The target is an Immunity protein 30 domain-containing protein from Bhargavaea.

Target sequence: MSPARSKLIDYEKLPDIISTAELNKLFKEVLELYQQKVYKSHEFLEILFELASRQALTYEILAPEIKSEIDKELCELWNTETYDEVDANLSIVLMLGLENCFEKIKKSLDEDQMSPEIRLEIEQAIKEAGDNISDPYWGMKE

Starting antibody Fv, with heavy (HC) and light (LC) chains each numbered sequentially: VH: EVQLQQSGPELVKPGASVKISCKASGYNFTSFSMNWVKQSHGKSLEWIGNINPGSGDTSYNQKFKGKATLTVDKSSTTAYMELRSLTSEDSAVYYCTRWFAPLRLFDYWGQGTTLTVSS VL: DIVMTQSHKFMSTSVGDRVSITCKASQDISYRLAWYQQKPGQSPKLLIYSRSRRYTGVPDRFTGSGSGTDFTFTISSVQAEDLAVYYCQQSSFGSSTFGGGTKLEIK

All structures and outcomes here are computational predictions, and none has been confirmed by experiment.

Problem: The first round changes S to T at HC position 33 and S to G at LC position 30. HC S33 has no stable target contact, while LC S30 grazes target D87. Can such small changes matter?

Solution: Predicted binding is improved, and this design becomes the current lead. HC T33 brushes target E128, while LC G30 makes no lasting contact. These contacts explain little, and neither change can be credited alone.

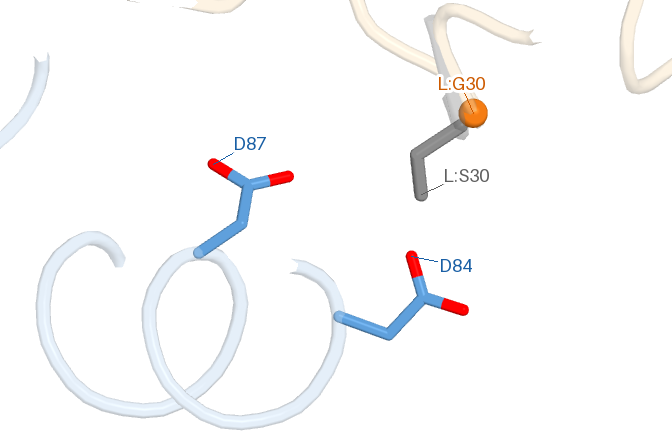
S to G at LC position 30, with the old side chain gray, the new one orange, and target D84 and D87 blue. Dashes in these pictures mark polar contacts in a single prediction; the discussion ignores those that don't recur across predictions.

Problem: LC G94 hydrogen-bonds through its backbone to target E121. What follows from G to V at position 94?

Solution: A large predicted loss. Valine rests against target L120, but both it and neighboring LC F93 lose their backbone bonds to target E121. The loop probably needs glycine's small size or flexibility to present its backbone to that carboxylate.

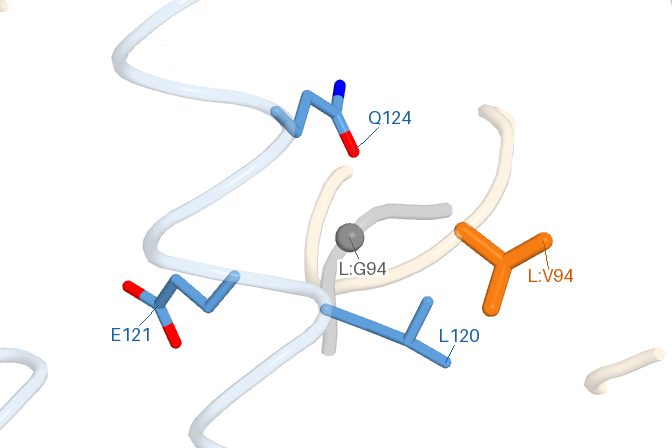
G to V at LC position 94, with target L120, E121 and Q124.

Problem: What about G to A at that same LC position 94, together with T to E at HC position 30, which has no stable contact?

Solution: The pair ranks lower. Neither new residue engages the target, and LC F93 shifts from target Y83 and E117 to E121 and Q124. Even a methyl group may disturb this loop, though the HC change could contribute.

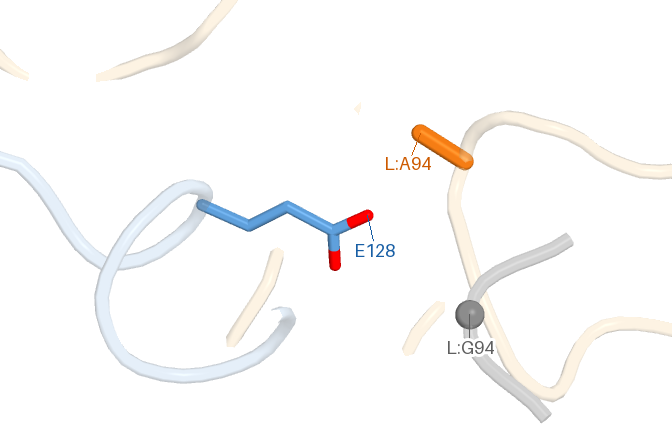
G to A at LC position 94, with the old binder overlaid on the new pose and target E128 drawn.

Problem: This round changes Y to T at HC position 108 and Y to D at LC position 49. Only the LC tyrosine has a steady partner, target L57. Are the rings dispensable?

Solution: Replacing both is expected to hurt. LC D49 only skims target L57, and LC Y31 and S50 leave target F49, although contacts form elsewhere. A short, charged side chain is probably a poor partner for leucine.

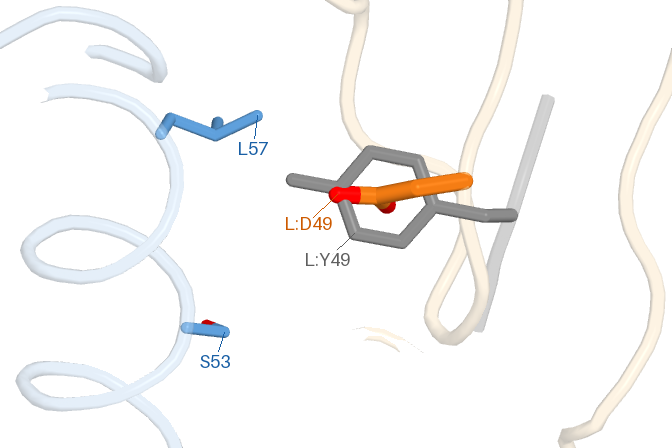
Y to D at LC position 49, with target S53 and L57.

Problem: Neither HC Y108 nor LC Y55 consistently touches the target in the current lead. How do Y to N at HC position 108 and Y to K at LC position 55 fare?

Solution: Predicted binding is sharply reduced. The replacements make no stable contact either, yet other interactions vanish, including the salt bridge from LC R54 to target D16. One or both tyrosines may support the binding loops indirectly.

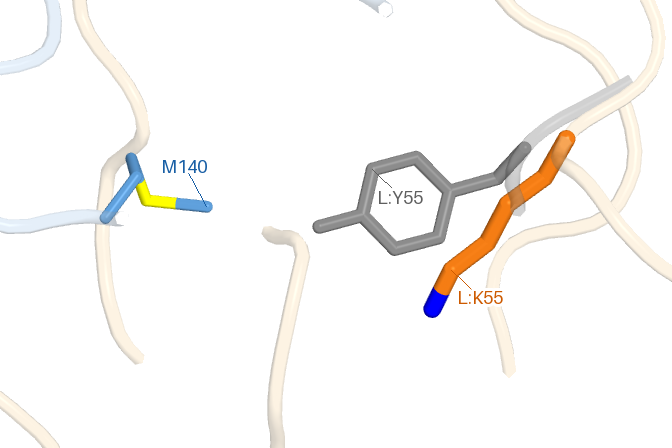
Y to K at LC position 55, with target M140.

Problem: HC W99 lies against target E128 and hydrogen-bonds to it. What does W to E at position 99 do?

Solution: Predicted binding is essentially unchanged, and the current lead stays. HC E99 puts a negative charge beside target E128, but HC F100 gains contact with target A56 and L57, and HC D57 with target K127. These additions may offset the repulsion.

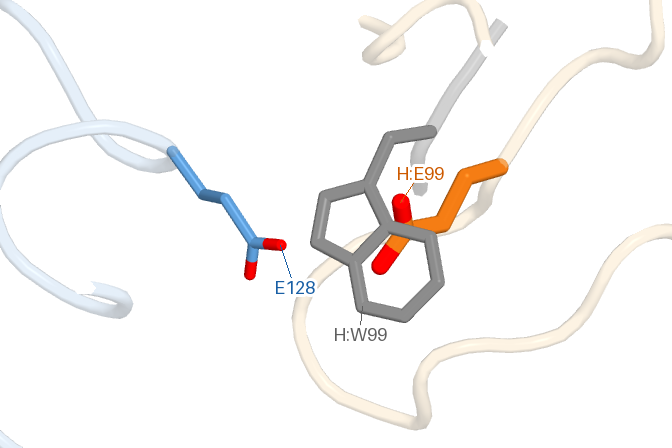
W to E at HC position 99, with target E128.

Problem: HC N28 rests on target W138, and HC W99 on target E128. What happens with N to T at position 28 and W to L at position 99?

Solution: The design ranks about level and is not kept. Each replacement retains its partner, though leucine cannot supply tryptophan's hydrogen bond. That bond again seems dispensable.

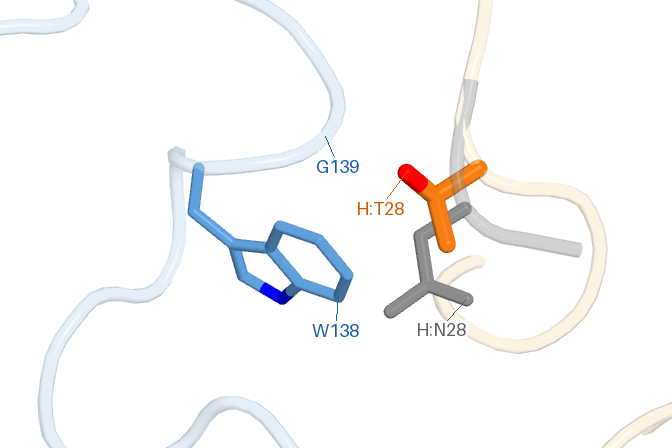
N to T at HC position 28, with target W138 and G139.

Problem: LC F93 nestles against target Y83 and E117, while its backbone bonds to target Y83 and E121. How does F to Y at position 93 compare?

Solution: It is inferior by the score. Tyrosine preserves the packing and the bond to target Y83 but loses the one to E121. Accommodating the extra hydroxyl may displace the backbone.

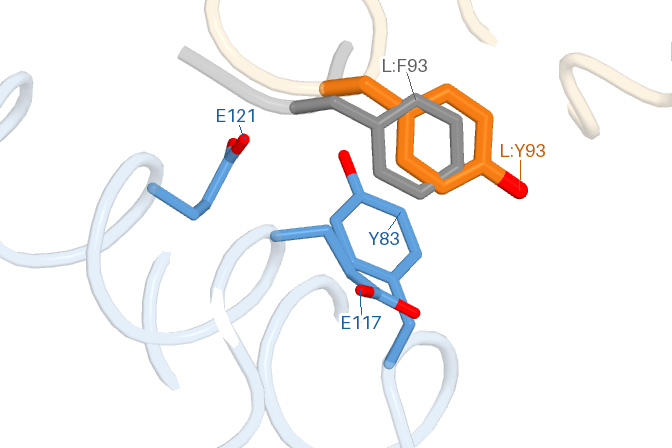
F to Y at LC position 93, with target Y83, E117 and E121.

Problem: HC F100 touches target Y137, while HC D107 has no regular partner on the target. What comes of F to Y at position 100 with D to P at position 107?

Solution: The variant ranks far lower. HC Y100 meets target M140 instead, and HC W99 stops packing against target E128. Proline restricts the backbone and may distort the loop, but its effect cannot be separated from the tyrosine's.

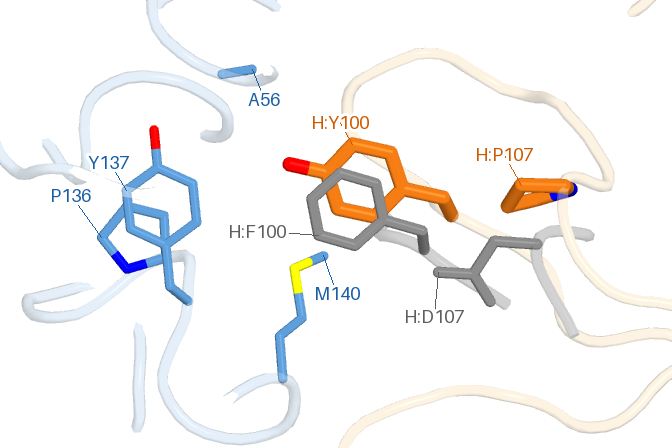
F to Y at HC position 100 and D to P at HC position 107, with target A56, P136, Y137 and M140.

Problem: LC R54 forms a salt bridge with target D16, and LC S92 lightly touches target Y83 and E121. Do R to K at position 54 and S to M at position 92 alter the ranking?

Solution: Not appreciably, so the current lead stands. Lysine keeps the bridge, and methionine settles against target Y83. A positive charge may be all that LC position 54 needs.

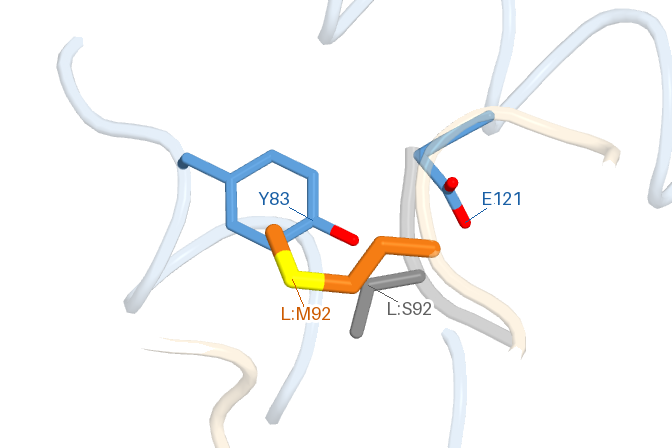
S to M at LC position 92, with target Y83 and E121.

Problem: LC R53 pairs with target E50 but sits near the like-charged target R54, while HC N28 touches target W138. What results from R to E at LC position 53 with N to L at HC position 28?

Solution: A predicted loss. LC E53 bridges to target R54 but now faces target E50, exchanging one repulsion for another. HC L28 touches target W138 and G139. The patch around target E50 may prefer a positive partner, though either change could be responsible.

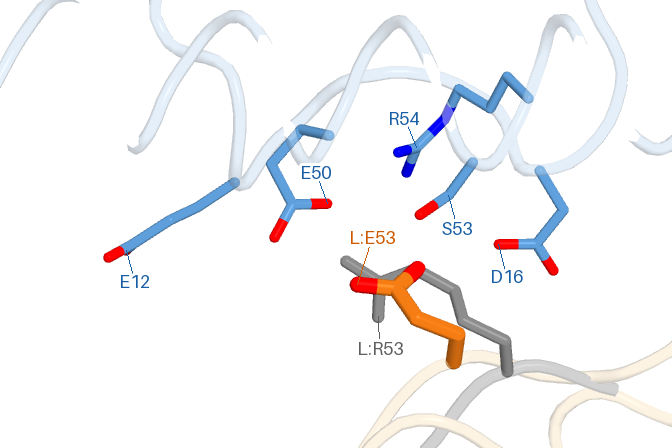
R to E at LC position 53, with target E12, D16, E50, S53 and R54.

Problem: HC R104 forms salt bridges with target D87 and E121 and also lies against the latter. How does R to K at position 104 fare?

Solution: Predicted binding is reduced. Both bridges survive, but the packing against target E121 goes, as does the contact between LC S50 and target F49. Arginine's longer reach and flat tip seem to matter beyond its charge.

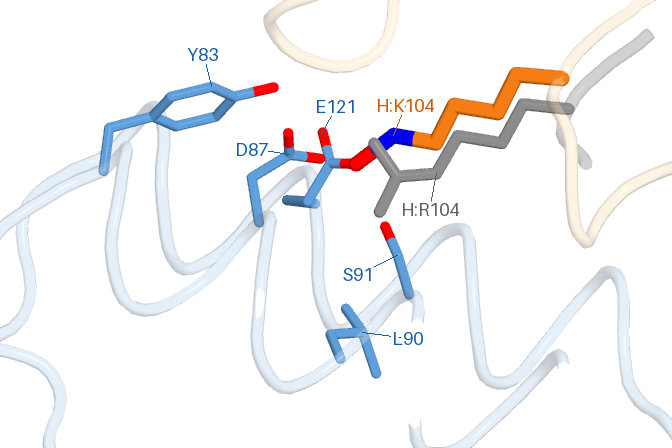
R to K at HC position 104, with target D87, S91 and E121.

Problem: HC A101 touches target E128, and LC Y55 has no steady contact. What is the effect of A to M at HC position 101 with Y to L at LC position 55?

Solution: Together they are expected to hurt. Methionine reaches target L94, E128 and A129, and leucine finds no partner, while HC N52 loses its bond to the backbone of target K127. The added bulk may shift nearby loops, or the tyrosine's support may be missed.

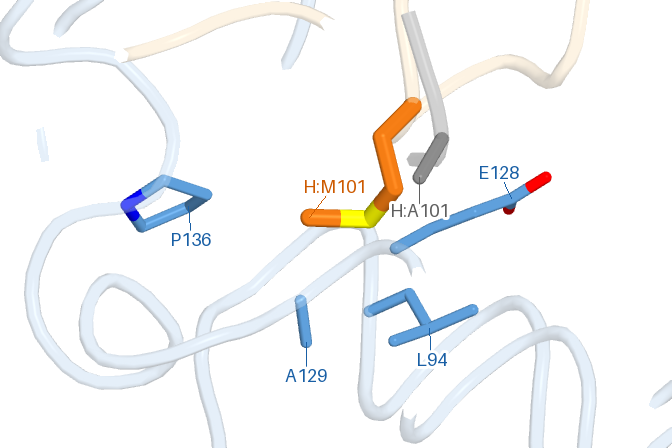
A to M at HC position 101, with target L94, E128, A129 and P136.

Problem: LC R54 pairs with target D16, and LC F93 engages target Y83, E117 and E121. What follows from R to N at position 54 and F to L at position 93?

Solution: The design is far inferior by the score. Its modelled placement is too uncertain for contacts to be read. Removing a charge and an aromatic ring may weaken two anchors at once.

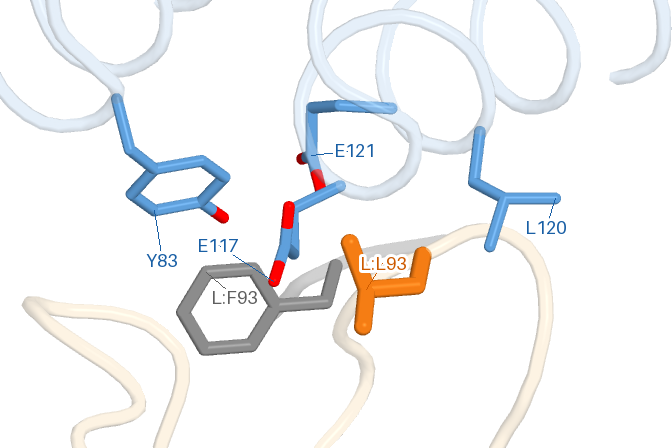
F to L at LC position 93, overlaid on the earlier design's pose, with target Y83, E117, L120 and E121.

Problem: This round combines N to T at HC position 28, which touches target W138, with I to V at LC position 29, which lacks a stable contact. Where does the pair rank?

Solution: It ranks higher and becomes the current lead. HC T28 lies against target W138 and G139, LC V29 brushes target Y83, and several other contacts rearrange. The same threonine brought no gain alongside HC L99, so the benefit may depend on the valine or on the combination.

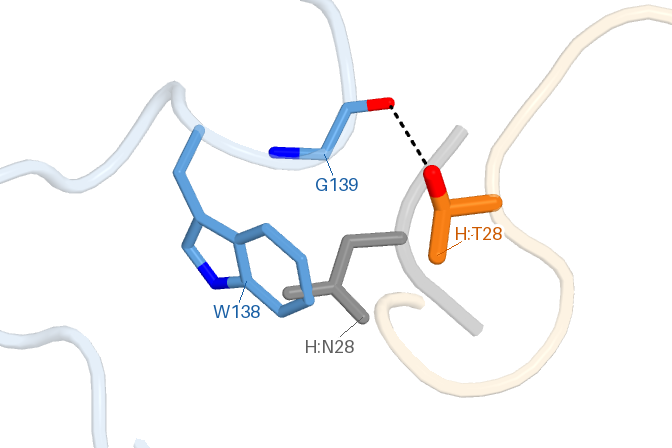
N to T at HC position 28, with target W138 and G139.

Problem: HC F32 sits against target G139 and M140. What does F to L at position 32 do?

Solution: It is expected to help, and joins the current lead. Leucine keeps contact with target M140, which HC Y27 now also reaches, and the backbones of HC E1 and G26 bond to target E142. Some packing against target E128 is lost. The smaller side chain may let the target's tail settle closer.

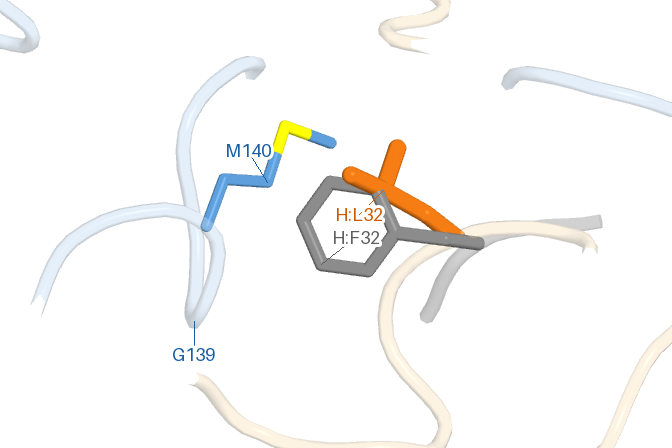
F to L at HC position 32, with target G139 and M140.

Problem: HC F100 now touches target Y59 and M140, while LC R32 bridges target D87 and E121 and hydrogen-bonds to target S91. What about F to A at HC position 100 with R to K at LC position 32?

Solution: Predicted binding is about unchanged, and neither change is kept. Alanine retains target M140, and lysine keeps both bridges without the hydrogen bond. HC P102 gains target L94, M95 and P136, perhaps offsetting losses that include the bonds to target E142.

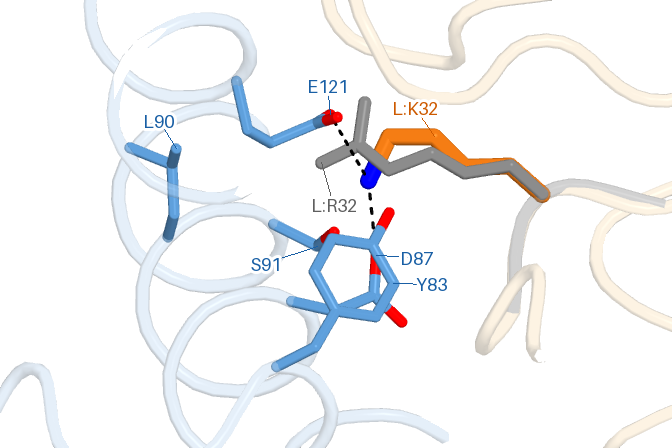
R to K at LC position 32, with target D87, S91 and E121.

The best design overall ranks far higher than the start and has a confidently predicted interface. Its HC carries N to T at position 28, F to L at position 32 and S to T at position 33. Its LC carries I to V at position 29 and S to G at position 30.

Final sequence: VH: EVQLQQSGPELVKPGASVKISCKASGYTFTSLTMNWVKQSHGKSLEWIGNINPGSGDTSYNQKFKGKATLTVDKSSTTAYMELRSLTSEDSAVYYCTRWFAPLRLFDYWGQGTTLTVSS VL: DIVMTQSHKFMSTSVGDRVSITCKASQDVGYRLAWYQQKPGQSPKLLIYSRSRRYTGVPDRFTGSGSGTDFTFTISSVQAEDLAVYYCQQSSFGSSTFGGGTKLEIK

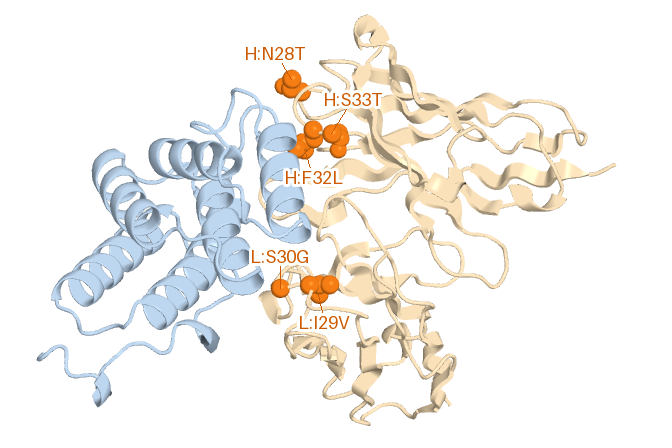
The final complex, with the target pale blue, the binder pale orange and side chains that differ from the start as orange spheres.

The predictions favor positive side chains facing the target's acidic patches: HC R104 and LC R32 around target D87, E121 and E128, and LC R53 and R54 around target D16 and E50. Arginine is preferred at HC position 104, whereas lysine appears tolerated at LC positions 32 and 54.

They also favor phenylalanine at LC position 93 and glycine at 94, which present the loop backbone to target E121, and leucine over phenylalanine at HC position 32, beside target M140. In the modelled interface, HC T28 meets target W138 and G139, HC L103 and LC Y49 cover target L57, and LC Y31 covers target F49. HC position 99 is comparatively permissive.

Added bulk at LC positions 93 and 94 is best avoided. Paired changes also argue, less certainly, against acids at LC positions 49 and 53, proline at HC position 107, and removing LC Y55 or HC Y108.